The target was the (S)-ureidoglycine aminohydrolase cupin domain-containing protein from Petrosaviidae.

Target sequence: MASPMVATPVQLRTSTGRLSFSSSSPPSAAPRRRFAAVRASAEAMATEKLGIRVERNPPESRLSELGVRQWPKWGCEKSKFPWTYSAKETCYLLQGKVKVYPEGHGEEFVEIAAGDLVVFPKGMSCTWDVAEAVDKHYNFE

Starting nanobody (VHH), numbered sequentially and not by an antibody scheme: QLQLVESGGGLVQAGGSMRLSCAASRNIDLLWMGWHRQAPGKQRELVAKIVQTYTKYADSVKGRFTISRDNTKNTVYLQMNSLKVEDTAVYYCAAGSRLNDWDYWGQGTQVTVSS

Predicted complex (target, then binder):
Amino acid sequence: MASPMVATPVQLRTSTGRLSFSSSSPPSAAPRRRFAAVRASAEAMATEKLGIRVERNPPESRLSELGVRQWPKWGCEKSKFPWTYSAKETCYLLQGKVKVYPEGHGEEFVEIAAGDLVVFPKGMSCTWDVAEAVDKHYNFE
Amino acid sequence: QLQLVESGGGLVQAGGSMRLSCAASRNIDLLWMGWHRQAPGKQRELVAKIVQTYTKYADSVKGRFTISRDNTKNTVYLQMNSLKVEDTAVYYCAAGSRLNDWDYWGQGTQVTVSS
Repeated sequence: MASPMVATPVQLRTSTGRLSFSSSSPPSAAPRRRFAAVRASAEAMATEKLGIRVERNPPESRLSELGVRQWPKWGCEKSKFPWTYSAKETCYLLQGKVKVYPEGHGEEFVEIAAGDLVVFPKGMSCTWDVAEAVDKHYNFE
Repeated sequence: QLQLVESGGGLVQAGGSMRLSCAASRNIDLLWMGWHRQAPGKQRELVAKIVQTYTKYADSVKGRFTISRDNTKNTVYLQMNSLKVEDTAVYYCAAGSRLNDWDYWGQGTQVTVSS
């Protein structure tokens, strides 16, 4: 189930979002704005867009808990190619910069880069547009 | 360890066709698979590569050669059509987890195209 946090005007499903005005302005815009900014900042460290979950710069303790550095490695040079995930994949990029374009979403993409822990859902087809060569650990479920 | 075994090479007349096979000892679904060739006195060159459905060919073989795979048999094929004398070479199957970083190689199979 995709979480449409940024993809459509139909809201990312928090109670803080688009309720802002249908009848009257909430009296306290500043607290709601601060709450949304804090939530967006925390969610920016671990967010989901177009079905892809991205956790930026997780601490080493998180990587150790998951066993990331014992996972097999994979990589590619600057390139552009299609990819289909036959199983859910979790990966951690050591190097790279990639725009991932899921099938059926036009020019919408998720950008992933070195330091990101990323989860791709089973069954997704996409295009990888690799701007900087990739070196990553990966694991299937 | 991954082992790669080529087959299908031999002698063929110019204009003819030949199919090379590369059987892998284990699952190759996530690997970059490629065919390379080396003619006498020349550097080894990539001929074709494949990962999942993505394929890429050297300009010299584009339109004449087709790389394909059968994941149920862990096998990669190179269909070579409209063969030319300059296609004469030892052909090697290779695999790797990174683009252009070929960790595993077969022993090679000779393809000789006579005029």

All structures and binding effects described here were predicted by computation, and none was measured at the bench.

## Design 1: L99S

The change L99S, in the binder's CDR3 loop, was predicted to be beneficial. Leucine had rested against target C76 and E77, where a strand gives way to a loop. Serine kept the contact with C76 and added a hydrogen bond to the backbone of E77 as the binder shifted its position. An available backbone group probably suited a small hydroxyl better than a hydrocarbon. This design became the parent sequence, the base for further changes.

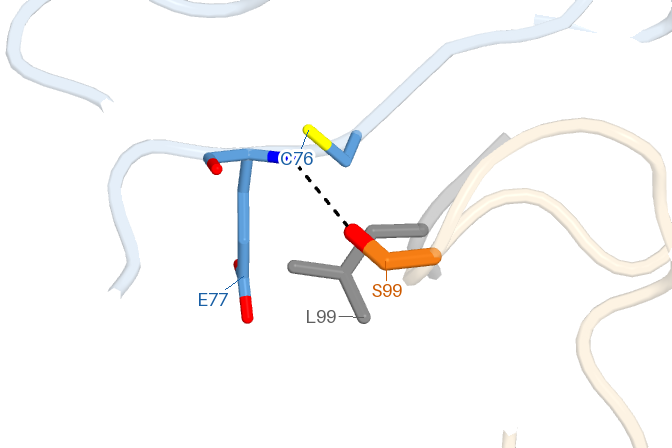
L99S beside target C76 and E77, with the old binder laid onto the new pose; the old side chain is gray, the new one orange and target residues blue. These views use one predicted model apiece and draw its polar contacts as dashes; the text goes by what most predictions agree on, which may be fewer bonds.

## Design 2: Q52M

In CDR2, Q52M was predicted to be strongly deleterious. Glutamine had both lain against target W83 and hydrogen-bonded to the backbone of T84. Methionine touched both residues, but the hydrogen bond was gone. Since the two side chains are similar in length, the loss of the amide was the likely cause, and the parent sequence kept Q52.

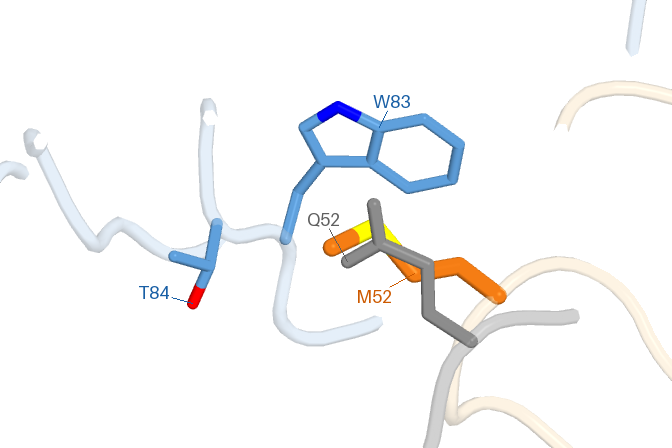
Q52M next to target W83 and T84.

## Design 3: W32F

A large deleterious effect was predicted for W32F, in CDR1. In the parent sequence, tryptophan spanned target W74 and C76 and formed a hydrogen bond to the backbone of G75 between them. Phenylalanine reached only W74, and the binder moved. Its ring is smaller and lacks the indole NH, so aromatic character alone appeared insufficient here. W32 was retained.

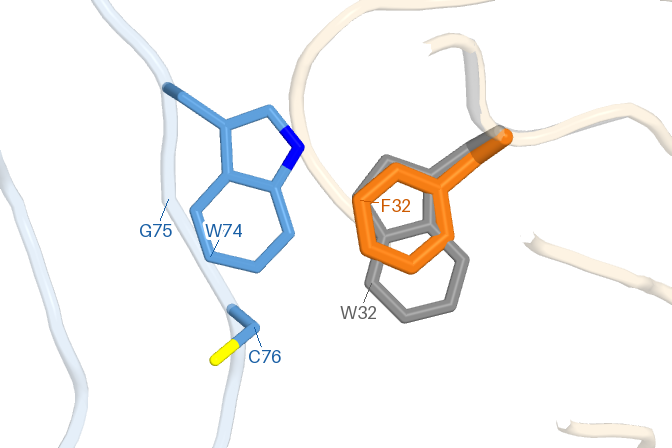
W32F with target W74, G75 and C76, the old binder superimposed on the new pose.

## Design 4: S97M/S99Y

The CDR3 pair S97M/S99Y was predicted to be highly deleterious and was not kept. Binder S97 had shared a main-chain hydrogen bond with target G75, whereas methionine leaned on target Y138. Tyrosine at 99 covered target G75, C76 and E77 but gave up serine's bond to the E77 backbone. In the shifted complex, binder N100 also lost its hydrogen bond to E77. The added bulk may have pushed CDR3 away from its polar partners, though neither change could be blamed separately.

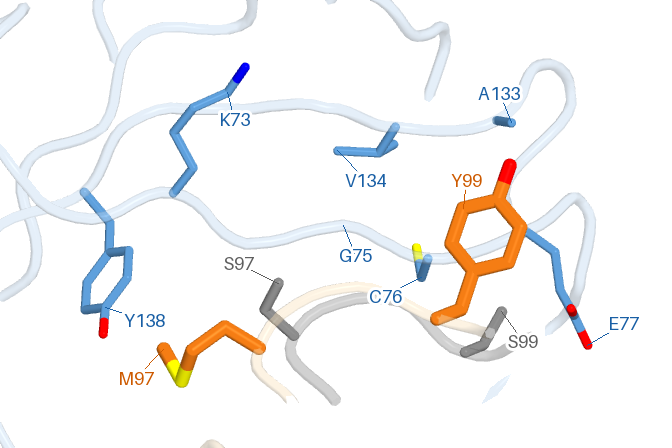
S97M/S99Y among target residues including G75, C76, E77 and Y138.

## Design 5: Y104N

Y104N, at the end of CDR3, was predicted to be neutral. Neither tyrosine nor asparagine made a persistent contact with the target, which probably explained why a large ring could be removed with so little consequence. The parent sequence stayed as it was.

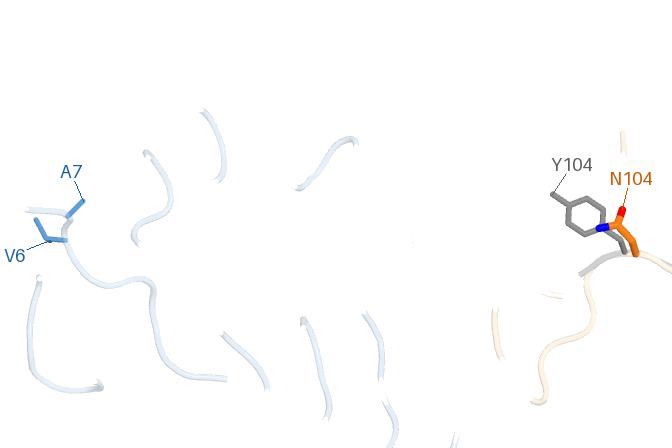
Y104N, shown with target V6 and A7.

## Design 6: Q52L/Y54N

Combining two CDR2 changes as Q52L/Y54N was predicted to be severely deleterious. In the parent sequence, Q52 engaged target W83 and the T84 backbone, while Y54 lay against target F81. The variant could not be placed reliably on the target, so its contacts were unknown. A leucine side chain cannot form hydrogen bonds, and asparagine offers little surface to a phenyl ring, so either change could have contributed. Both were discarded.

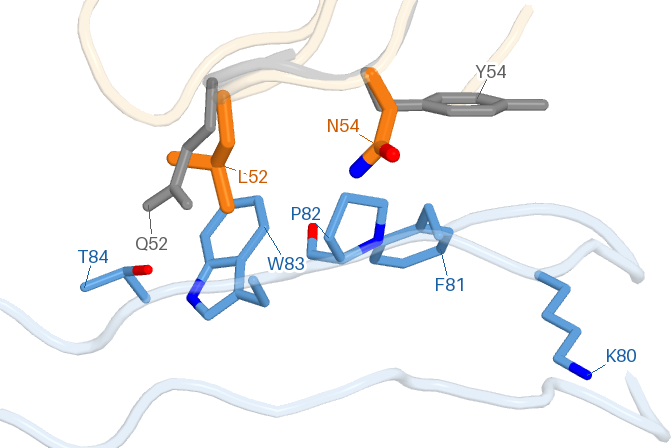
Q52L/Y54N laid onto the earlier design's pose, alongside target K80 through T84.

## Design 7: N27Q

The prediction for N27Q, in CDR1, was neutral. The change lengthened an amide side chain by one methylene group, but neither the shorter nor the longer form held a steady contact with the target. N27 remained in the parent sequence.

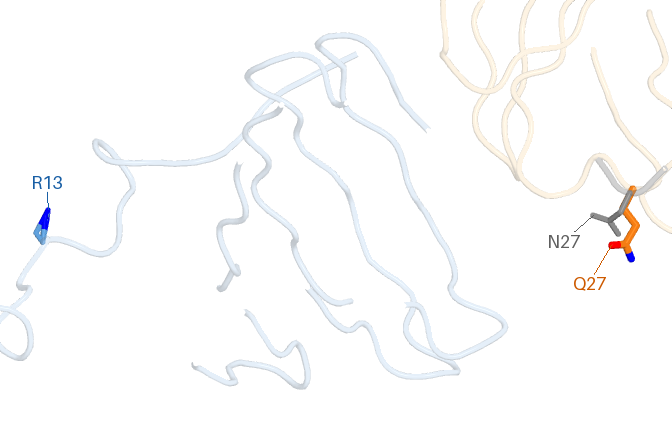
N27Q, shown with target R13.

## Design 8: Q52V/R98Q

Q52V/R98Q, which altered CDR2 and CDR3 together, was predicted to be strongly deleterious and was dropped. Binder R98 had touched target G75 and formed a salt bridge with D135, while binder Q52 had engaged target W83 and T84. No dependable arrangement emerged for the variant complex. Chemically, the changes removed a positive charge at 98 and both reach and hydrogen bonding at 52. Their shares could not be separated, although the result matched those of the earlier designs lacking Q52.

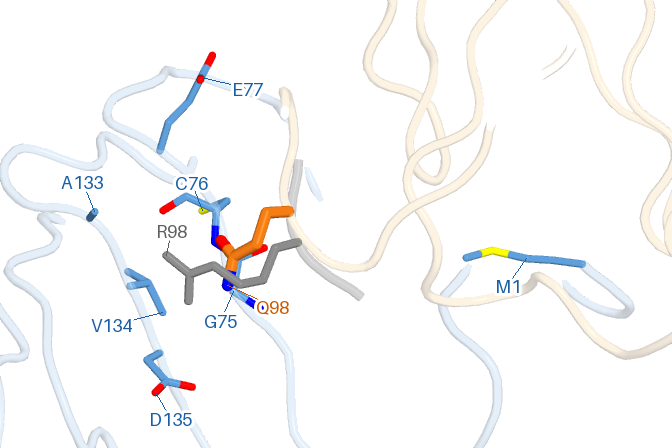
R98Q among target residues including G75, V134 and D135.

## Design 9: N27W

Placing a large aromatic group in CDR1 with N27W was predicted to be neutral. The binder settled differently, yet tryptophan found no more of a lasting partner on the target than asparagine had. Together with N27Q, this suggested that position 27 contributed little to recognition. The change was not carried forward.

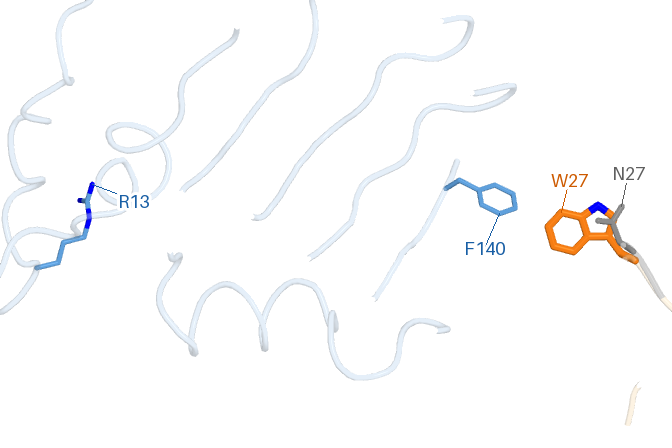
N27W, shown with target R13 and F140.

## Design 10: T53L/Y104W

T53L/Y104W was predicted to be deleterious. Binder T53, in CDR2, had only grazed target P82, and leucine made no consistent contact at all. Position 104, in CDR3, lacked a steady partner as either tyrosine or tryptophan. The binder shifted, but the contacts did not explain the decline. The parent sequence was left unchanged.

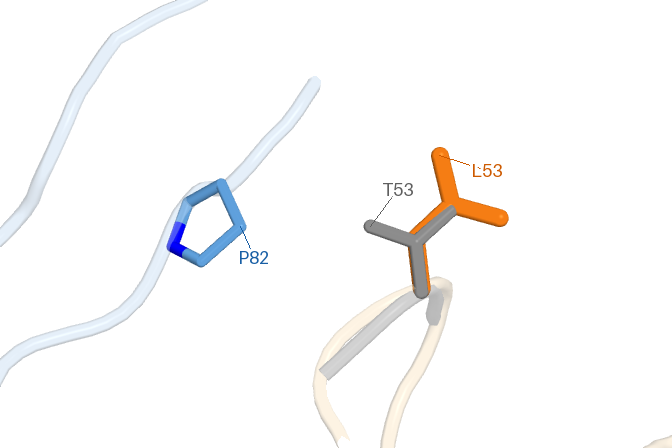
T53L near target P82.

## Design 11: W32R

The CDR1 change W32R was predicted to be highly deleterious. Tryptophan had fitted against target W74 and C76 while bonding to the G75 backbone, and with arginine the binder had no trustworthy placement. Arginine can donate hydrogen bonds, but it is flexible and charged. Read beside W32F, the result suggested that this site favored a broad ring and a donor in one side chain. W32 again stayed.

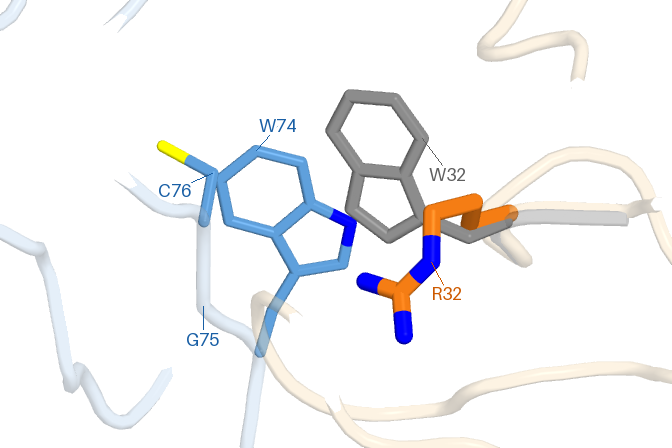
W32R laid onto the earlier design's pose, with target W74, G75 and C76.

## Design 12: V51I/S97D

A deleterious outcome was predicted for V51I/S97D. In CDR2, valine had touched only target W83, while isoleucine also reached S3, P4 and W74. In CDR3, aspartate preserved the main-chain bond from position 97 to target G75. As the complex rearranged, binder R98 gained close contact with target D135, but binder L30 lost its contact with target W83. Crowding near W83 or the new negative charge might have been responsible. Neither change was adopted.

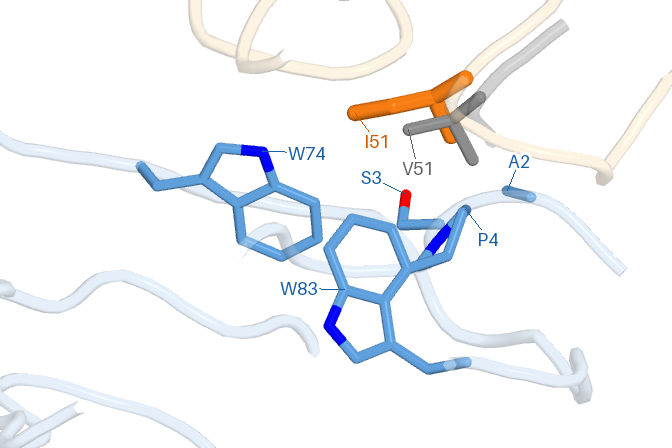
V51I with target A2, S3, P4, W74 and W83.

## Design 13: S99F/D101M

Within CDR3, S99F/D101M was predicted to be severely deleterious and was set aside. Phenylalanine lay against target C76 and E77 and made a main-chain bond with G75, but serine's bond to the E77 backbone disappeared. So did a salt bridge between binder K49 and target E77. Position 101 had no stable target contact before or after. Although its effect was not isolated, phenylalanine fitted the pattern of leucine and tyrosine at 99, where bulk came at the expense of polar bonds to E77.

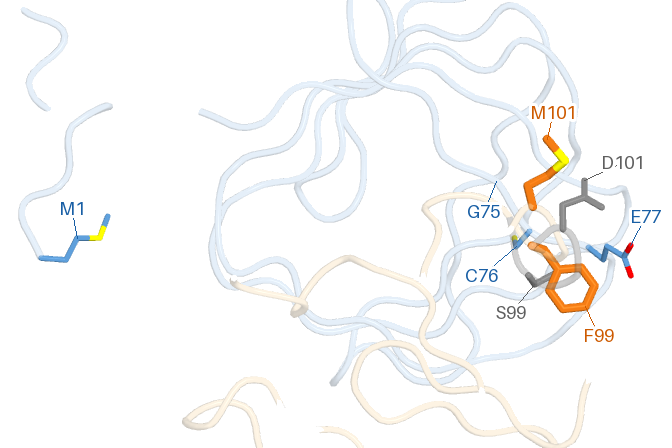
S99F/D101M with target M1, G75, C76 and E77.

## Design 14: L30V

Shortening a CDR1 side chain with L30V was predicted to be beneficial. Like leucine, valine sat against the aromatic target residues W83, Y138 and F140, and the backbone hydrogen bond to target W74 persisted. The unchanged partners left the gain unexplained, though a compact, beta-branched side chain may have fitted more easily among the rings. V30 joined S99 in the parent sequence.

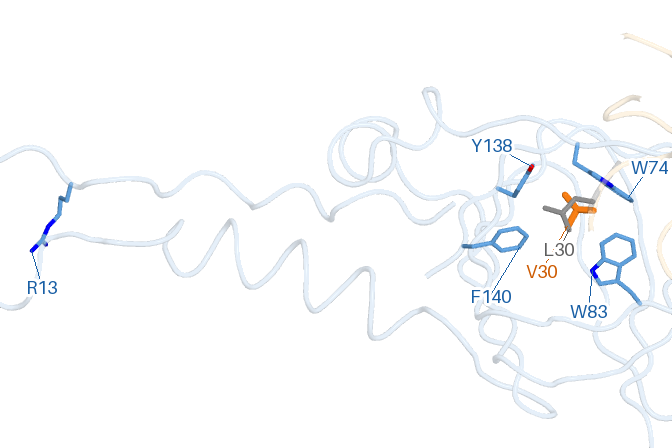
L30V with target R13, W74, W83, Y138 and F140.

## Design 15: S97N

S97N, in CDR3, was predicted to be neutral. The main-chain hydrogen bond to target G75 survived, as it had with aspartate. The binder moved, and its R98 gained a hydrogen bond to the backbone of target V134 while leaving the vicinity of the positively charged target K73. These seemingly favorable adjustments brought no clear net gain, and the parent sequence kept S97.

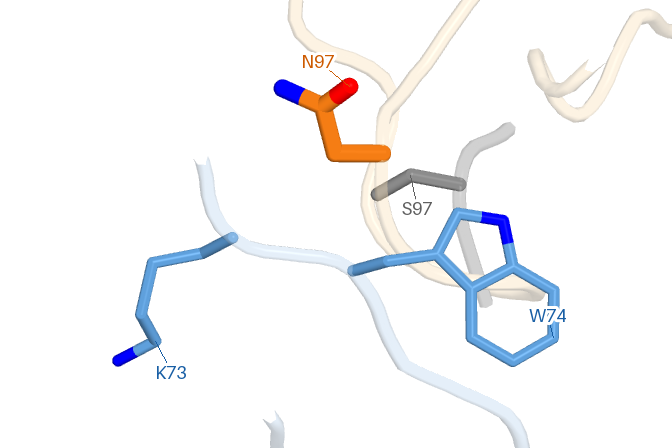
S97N beside target K73 and W74.

## Design 16: R98Y/D101S

The CDR3 pair R98Y/D101S was predicted to be beneficial. Arginine had touched target G75 and formed a salt bridge with D135, but it also held its positive charge close to target K73. Tyrosine spread across target K73, W74, G75 and D135, and replaced the salt bridge with a hydrogen bond to D135. An uncharged ring with a polar tip plausibly suited a patch bearing both charges. Position 101 made no steady target contact as aspartate or serine, but a contribution from it could not be excluded. Both changes were carried forward.

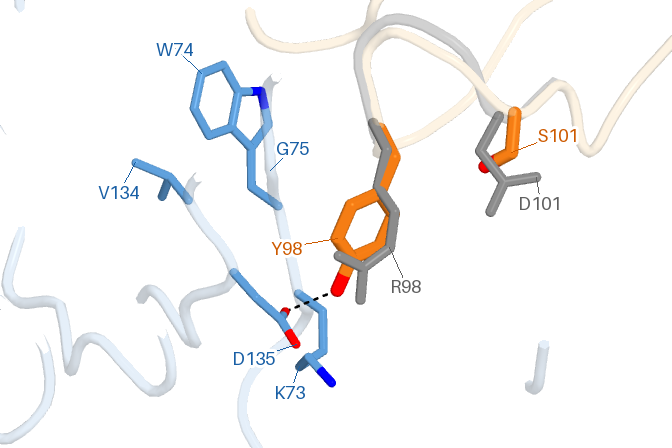
R98Y/D101S with target K73, W74, G75, V134 and D135.

## The complex as a whole

The best design overall was design 16, which carried L30V/R98Y/S99/D101S with its serine at 99 inherited from L99S. Together, these changes were predicted to be strongly beneficial relative to the starting nanobody.

Final sequence: QLQLVESGGGLVQAGGSMRLSCAASRNIDVLWMGWHRQAPGKQRELVAKIVQTYTKYADSVKGRFTISRDNTKNTVYLQMNSLKVEDTAVYYCAAGSYSNSWDYWGQGTQVTVSS

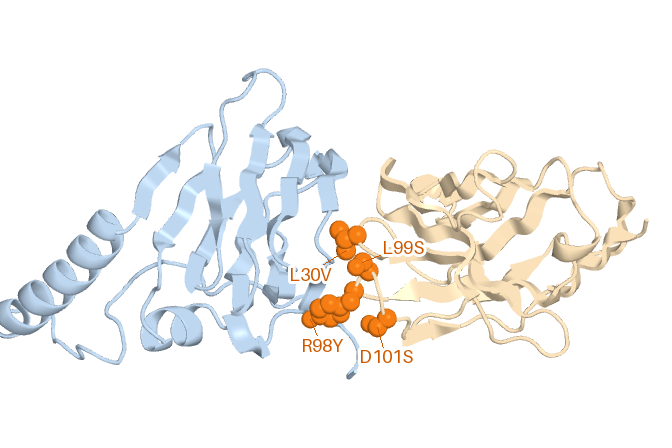
The whole final complex, with the target pale blue, the binder pale orange and the side chains that differ from the start as orange spheres.

## What the target favored

The predictions favored a binder that paired close contact against the target's aromatic residues with hydrogen bonds to its backbone. In the confidently modelled final interface, binder V30, V51 and Q52 gathered around target W83, V30 also met target W74 and F140, and binder Y54 lay against target F81. Valine was preferred to leucine at 30. Tryptophan at 32 and glutamine at 52 each supplied both surface contact and a hydrogen bond, to the backbones of target G75 and T84 respectively. Binder D29 added a hydrogen bond to target S86.

Along target G75 to E77, the predictions favored small polar side chains, with serine or asparagine at binder position 97 and serine at 99. Target E77 was further held by a salt bridge from binder K49 and a hydrogen bond from binder N100. At 98, tyrosine, tested only together with serine at 101, was favored over arginine for the surface between target K73 and D135.

The predictions argued against replacing binder W32 or Q52, against bulky residues at 97 and 99, and against disturbing the polar bonds around target E77, although some of this evidence came from paired changes. Single changes at binder positions 27 and 104 offered no advantage. Touching more of the target did not in itself improve predicted binding, particularly when a hydrogen bond to its backbone was lost in exchange.